# A minibinder against Tessaracoccus cytidylate kinase

The target was cytidylate kinase from Tessaracoccus: MSAITVSRKLGSYGGRIAERVAQELGWKFADRPFVDRVISEFGLIRLSELYDKPPTLLDLFNENTAQTIDWMNKTLVTLAAKYDVVILGRGGFAVLKGHSDVFNVLVTAPDEDRVRRVMEDNRVSRGVAAELVERDVDTKTRFVRRYYGENWAAEDSYDLVVDTSQVNEDEAVRRIIDSARDWFGSNGGPKIAEVGVDPILLQTIEQRFEEEVPLYKD

The starting binder was a 68-residue minibinder: MSFFDSDDSDDDEEARERIEIAMEMYESGQSPPEIDFFLFMFFDDDEFIAYMLRLMAYEDRRRREEEE

In silico complex, binder last:
């Protein structure tokens, strides 16, 4: 089992790139809505005395913030340990740090390119786009430092940095796939696949993936 | 797969509610780390942009009202 984590700066198109990487590898894709749904369904099982339908992530956060963060982290660990998966955001690079079967990617572009893309994509002024770009980096950097002690913005926190002003989307996807394969083929060290996981959480994840299978299968 | 895709209208309503909560946190003076937690935990890029645009509009209106 292998995992690729993708962190991205606003305006880099990293979300699109991450999803395409999963599609081309035939791997699972875990983004925020997926992880949130897993935690919600797991919360229904674990807190059945409080809930008769899946609680929202906000309900769980208000009930017990520390537990909700713990369940998020365990969900990322379980995904990486049991599946071939691309994990988008959620601090995956920090949560899964130090494992030879996990490849951590940052998708970025220079500030000027990201500002221009945000301007065009959202039809906002340059000043507004520049503030959006700045606040995105600041928010992610502060959160990851506070809760994981890692530097989200530092390029040396990642195994690969992809600059989408230098390569187009097709080239970015190919570079990530090729670099990950080289990494998994040549790297020794601790494996996330050997970490024990909560079997109820694993079952919850399996059911979530099965619900996403389309009616028509090719 | 279109017949079994989840209905985005419930997701849109939840997103709007999360944005309102983030605005209330800011307006009530909650600390930046608490707001950062909420933004990181609950927002994708589009929701982050929507929140920030709401916040910027709120701040512009407040500044104009103070200038009289």

No experiment stands behind these structures or binding outcomes; all are computed predictions.

Let's begin with the site. Binder helix 2 laid F37, F40, M41 and F42 against a largely hydrophobic target surface that included L57, L58, F61, M72 and F143. Helix 1 reached the edge of that surface at target L58. A short loop led into helix 3, which ran past target L132 and R135, and around that turn the binder's acids paired with target R8 and R32.

Each mutant was compared with the best design up to that point, which I'll call the parent.

## Helix 3 and the loop before it

F4A with M52Y, applied to the starting binder, yielded predicted binding equivalent to the parent's. Binder F4, in the N-terminal loop, had only grazed target L215, and alanine made no lasting contact. On helix 3, M52 had lain against target L132 and R135. Tyrosine kept both, reached E131 and hydrogen-bonded to R135, yet the pair of swaps brought no net gain.

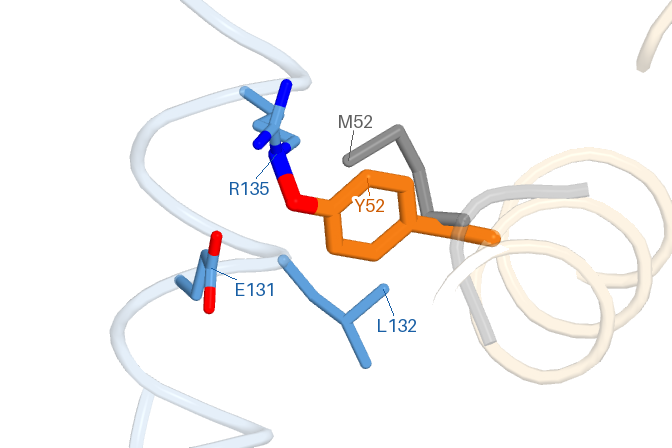
M52Y beside target E131, L132 and R135, with the old side chain in gray, the new one in orange and target residues in blue. Here and below, any dashes link polar atoms that lie close in one sampled model; the text follows the consensus of the predictions, so the two can differ.

What D44L did to predicted binding was reduce it sharply. Binder D44, in the loop between helices 2 and 3, had formed a salt bridge with target R32, and with leucine there the complex could not be placed reliably. The likely cost was the lost charge pairing, though aspartate may also have helped shape the turn.

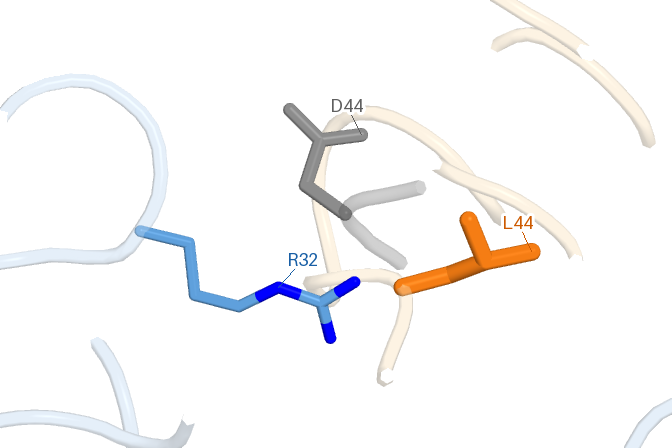
D44L beside target R32.

With F48V and L53Q together, predicted affinity fell far below the parent's. On helix 3, F48 had rested on target R135 and D136, and L53 on V124. This mutant also had no dependable binding geometry. Both swaps reduced hydrophobic surface, and I couldn't divide the blame between them.

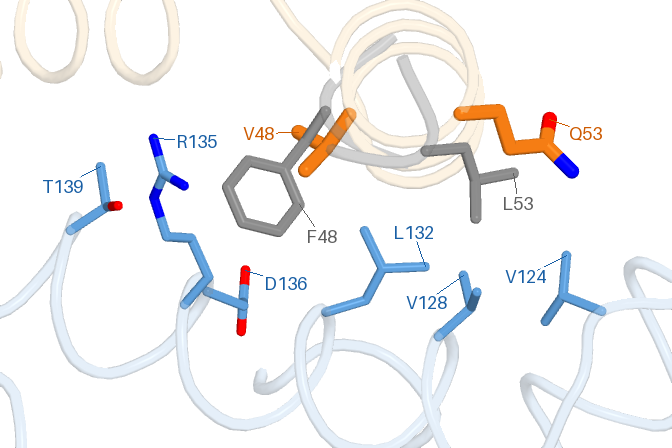
F48V and L53Q among target V124, V128, L132, R135, D136 and T139.

The complex bearing I21V and M52K was likely looser than the parent's. On helix 1, valine still touched target L58, as isoleucine had, and K52 still lay against target L132 and R135, although binder M56 lost L132. A smaller side chain at 21 or a positive charge beside an arginine could each have been responsible.

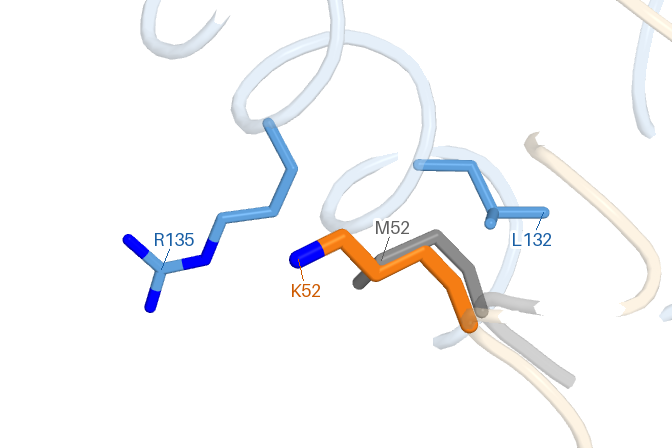
M52K beside target L132 and R135.

Adding E14Q and F48V was expected to make binding weaker. Binder E14, on helix 1, had merely brushed target T56, and glutamine held no contact. V48 gave up the ring's packing on target R135 and D136 and only skimmed L132, which made it the likelier culprit. The drop was milder than when F48V came with L53Q, hinting that L53 mattered too.

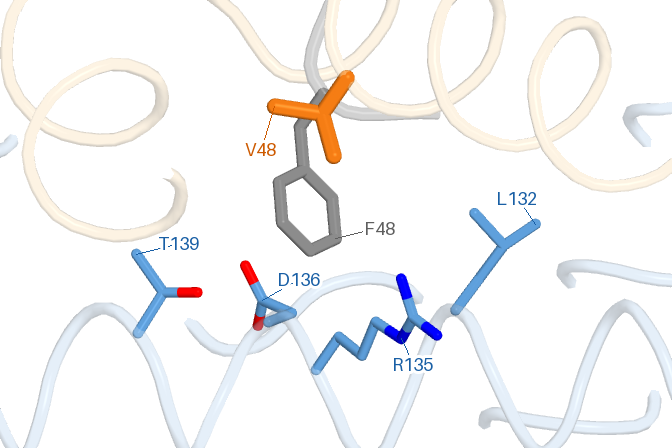
F48V among target L132, R135, D136 and T139.

## The edges of the interface

Following M1L, the binder was predicted to bind as strongly as before. Neither methionine nor leucine at the N-terminus held on to the target, so there was little to change.

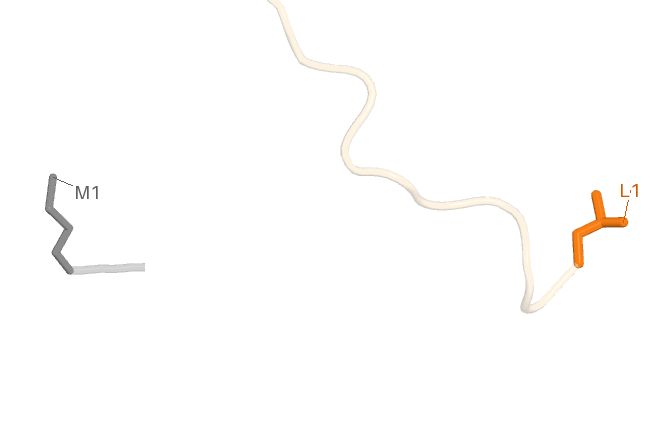
M1L, with the old binder laid onto the new pose and no target residue close enough to be drawn.

F43M with M56R yielded a binder predicted to match the parent. Loop position 43 grazed target R32 with either side chain. On helix 3, M56 had covered target V128, E131 and L132, whereas arginine kept V128 and formed a salt bridge with E131. Elsewhere, binder D36 gained a salt bridge to target R135, while binder I21, P33 and F37 each lost some packing. The gains and losses may have cancelled, and the starting design remained the parent.

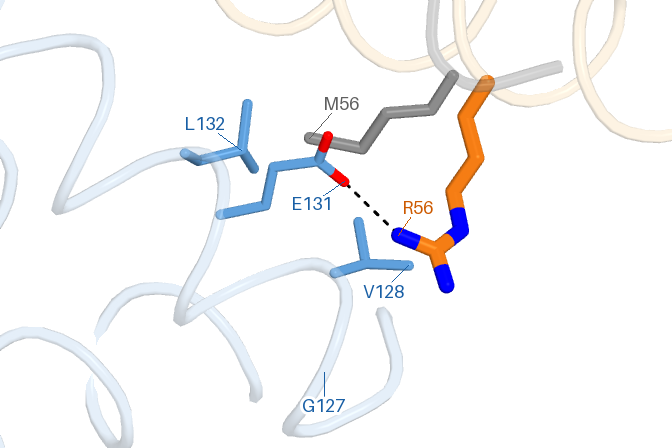
M56R beside target G127, V128, E131 and L132.

## Helix 1 and target L58

What I21F did to predicted binding was improve it. Binder I21 had touched only target L58, and phenylalanine reached N62 as well. Binder F38 also picked up target F61, and I49 picked up L132. The larger ring probably filled out the edge of the hydrophobic patch, which fitted the earlier decline in the mutant carrying the smaller valine. This mutant became the parent.

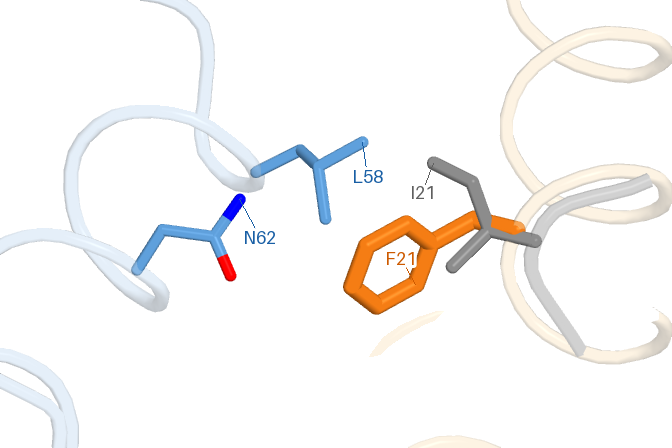
I21F beside target L58 and N62.

With R18Y, predicted affinity was greatly diminished. Binder R18 had sat close to target R32, like charge against like charge, and tyrosine removed that pairing and settled on target L58. But the salt bridge from binder D44 to target R32 disappeared, as did the packing of binder P33 on target R146. Those indirect losses may have outweighed the local relief.

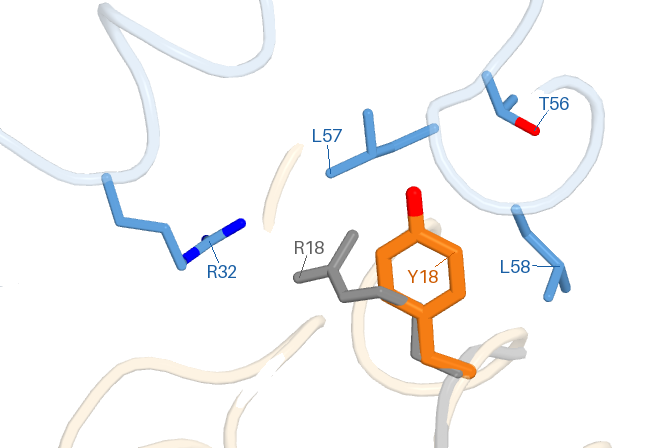
R18Y among target R32, T56, L57 and L58.

## Helix 2 and the turn into helix 3

The complex bearing F48Q was likely much looser than the parent's. Where the ring, early in helix 3, had lain across target R135 and D136, glutamine hardly reached D136. This time the swap stood alone. Together with the valine mutants, it suggested that the position needed a broad, flat side chain, the kind that packs well along an arginine.

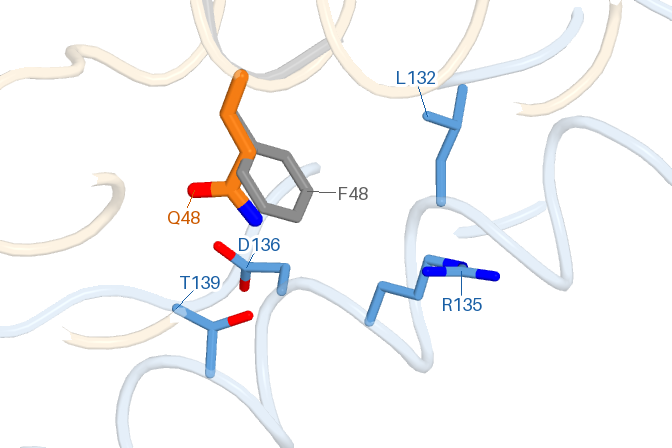
F48Q among target L132, R135, D136 and T139.

Adding F42M and F43Y was expected to weaken binding. Binder F42, at the end of helix 2, had packed against target L57 and F61, and methionine kept only L57. Both M42 and Y43, which had scarcely touched the target as phenylalanine, made backbone hydrogen bonds to target R32. Perhaps these could not repay the lost aromatic contact, but neither swap was tested alone.

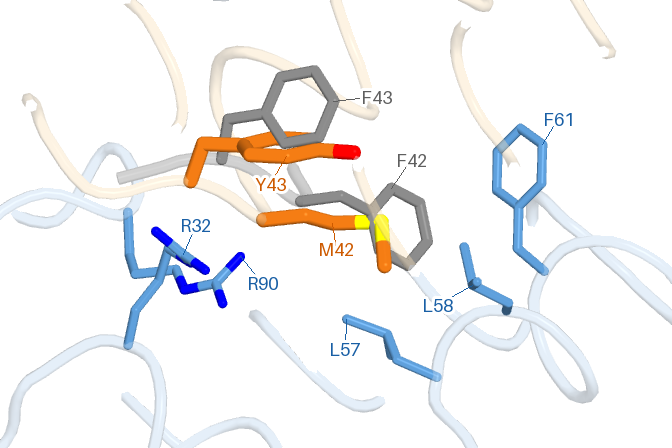
F42M and F43Y among target R32, L57, L58, F61 and R90.

Following F37I and F43L, the binder was predicted to hold the target about as well as before. On helix 2, isoleucine kept the ring's contacts with target F61, T65, I69, F143 and Y147, and L43 still just brushed target R32. Apparently position 37 did not have to be aromatic. The parent stayed as it was.

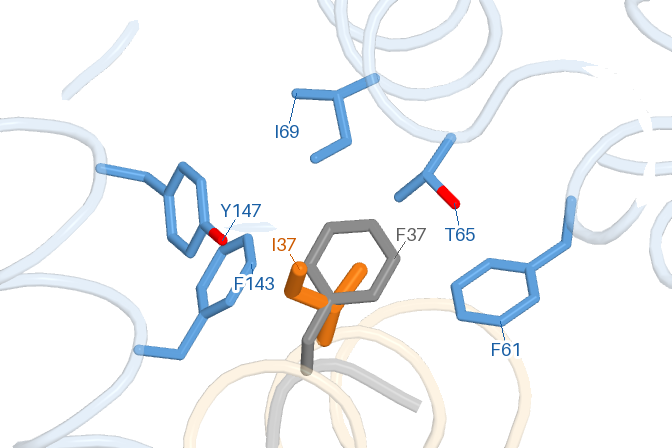
F37I among target F61, T65, I69, F143 and Y147.

M41V yielded a far looser binder in the prediction. From helix 2, M41 had reached target M72 and F143 while making a backbone hydrogen bond to R90. Valine only packed against R90, and the binder shifted: its F21 left target L58 and its F38 left F61, while its M23 and Y26 found new contacts. A short, branched side chain probably could not reach deep enough to hold the helix in place.

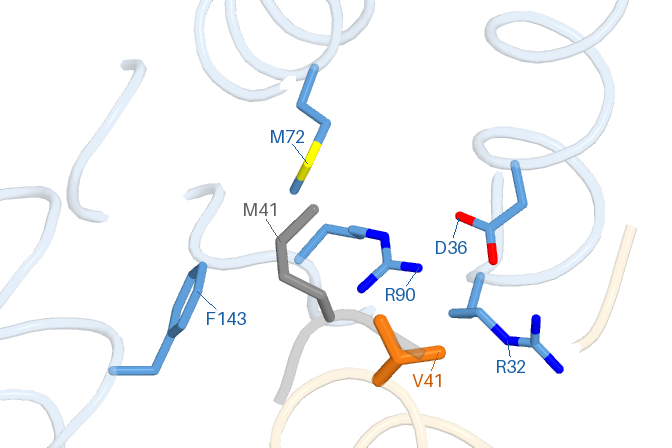
M41V among target R32, D36, M72, R90 and F143.

What F37L with D45V did to predicted binding was reduce it severely. Binder F37 had occupied the patch around target F61 and F143. D45, at the start of helix 3, had formed a salt bridge with target R8 and touched L10, despite lying near the like-charged D136. No reliable complex emerged. Since isoleucine had been tolerated at 37, I suspected the lost aspartate, although leucine has a different shape and could have contributed.

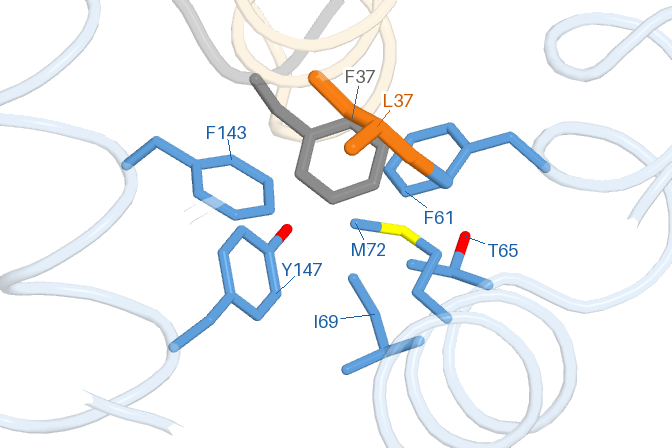
F37L among target F61, T65, I69, M72, F143 and Y147.

With F43P, predicted affinity dropped steeply. The phenylalanine had hardly touched target R32, but proline landed on target P33 and the binder moved, pulling its F38 off target F61, its M41 off F143 and its F42 off L57. Because methionine and leucine had been tolerated here, proline's constraint on the loop backbone was the likely cause.

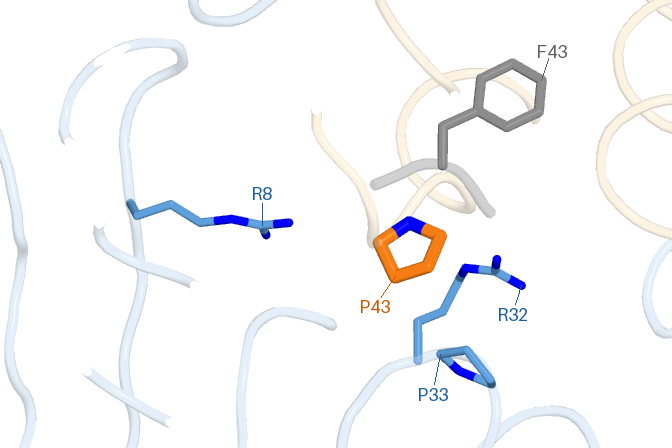
F43P near target R8, R32 and P33, with the old binder laid onto the new pose.

## Around target R135 and R32

The complex bearing L55D was likely far looser than the parent's. Binder L55, on helix 3, had only skimmed target R135, and aspartate made no lasting contact at all. The binder shifted, losing its E59 salt bridge to target R135 and its I49 contact with L132. The direct contacts at 55 explained little; aspartate, a poor helix former, may have unsettled helix 3.

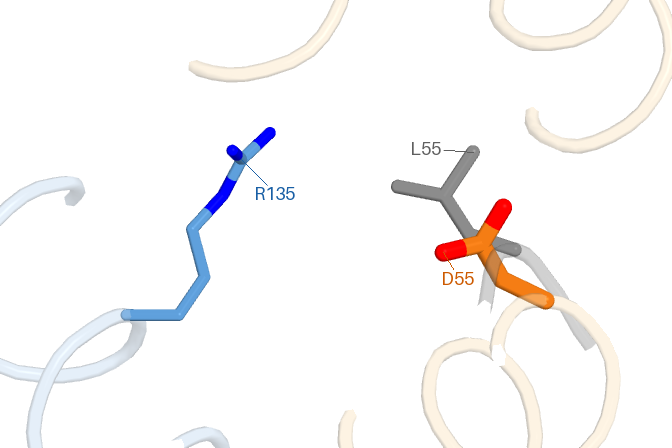
L55D near target R135.

Adding E34Q and M52E was expected to make binding much tighter. Position 34, on helix 2, had no lasting target contact before or after. Glutamate at 52 kept methionine's packing on target L132 and R135 and added a salt bridge to R135, though binder I49 lost L132. Charge complementarity fitted the whole series at 52: the lysine mutant had declined, the tyrosine mutant had held level and the glutamate mutant improved. Each carried a second swap, however, so E34Q could not be ruled out. Both swaps went into the new parent.

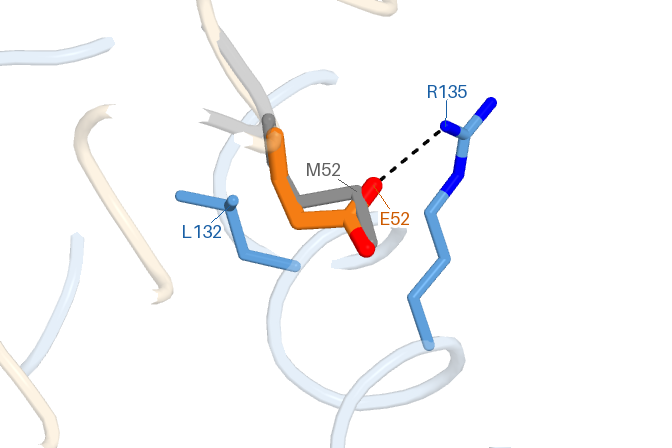
M52E beside target L132 and R135.

Following F43M, the binder was predicted to bind as strongly as that parent. Methionine grazed target R32 just as phenylalanine had, suggesting that this side chain contributed little. The swap was not kept.

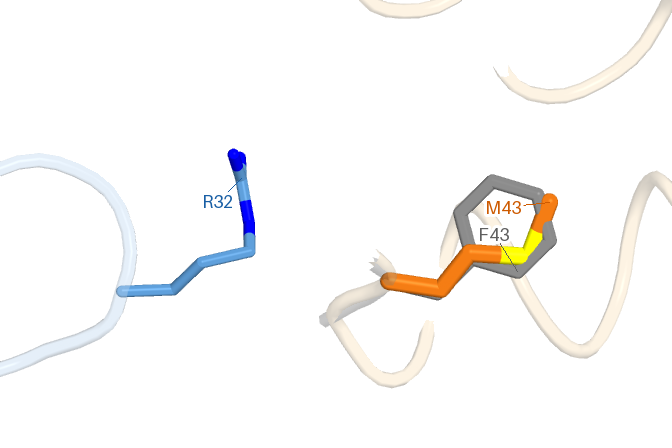
F43M near target R32.

## What the target wants

The best design carried I21F, E34Q and M52E. It was predicted to bind far better than the start, with a confidently modelled interface.

Its sequence was: MSFFDSDDSDDDEEARERIEFAMEMYESGQSPPQIDFFLFMFFDDDEFIAYELRLMAYEDRRRREEEE

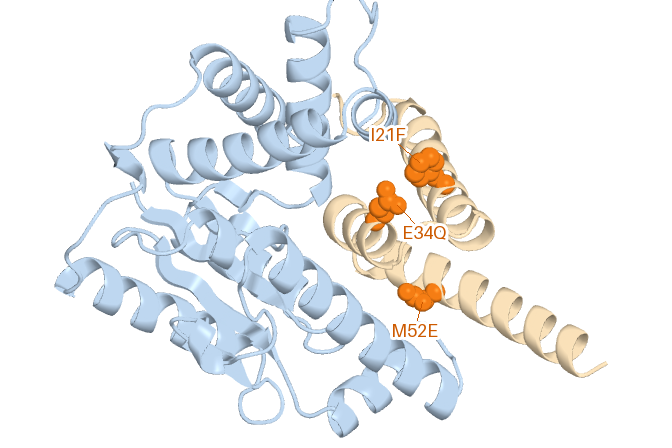
The whole final complex, with the target in pale blue, the binder in pale orange and the side chains that differ from the start as orange spheres.

So what did the predictions favor? At the center, they favored a hydrophobic helix 2, with a long M41 reaching target M72 and F143, phenylalanine or isoleucine at 37, and probably an aromatic ring at 42. Binder F40 also sat in this core but was never varied. Alongside it, they favored a large ring at binder position 21 against target L58, F61 and N62.

Around that core, they favored acids placed to meet the target's arginines: D44 for R32 and, with less certainty, D45 for R8 and E52 for R135. Helix 3 also did best with its ring at 48, and possibly needed L53 against target V124.

The predictions argued against shortening 41 to valine, removing the ring at 48, stripping the acids from the turn, or putting tyrosine at 18, proline at 43 or aspartate at 55. The N-terminal swaps, and methionine or leucine at 43, made little difference. Even a position that hardly touched the target could matter when the new residue shifted how the whole binder sat.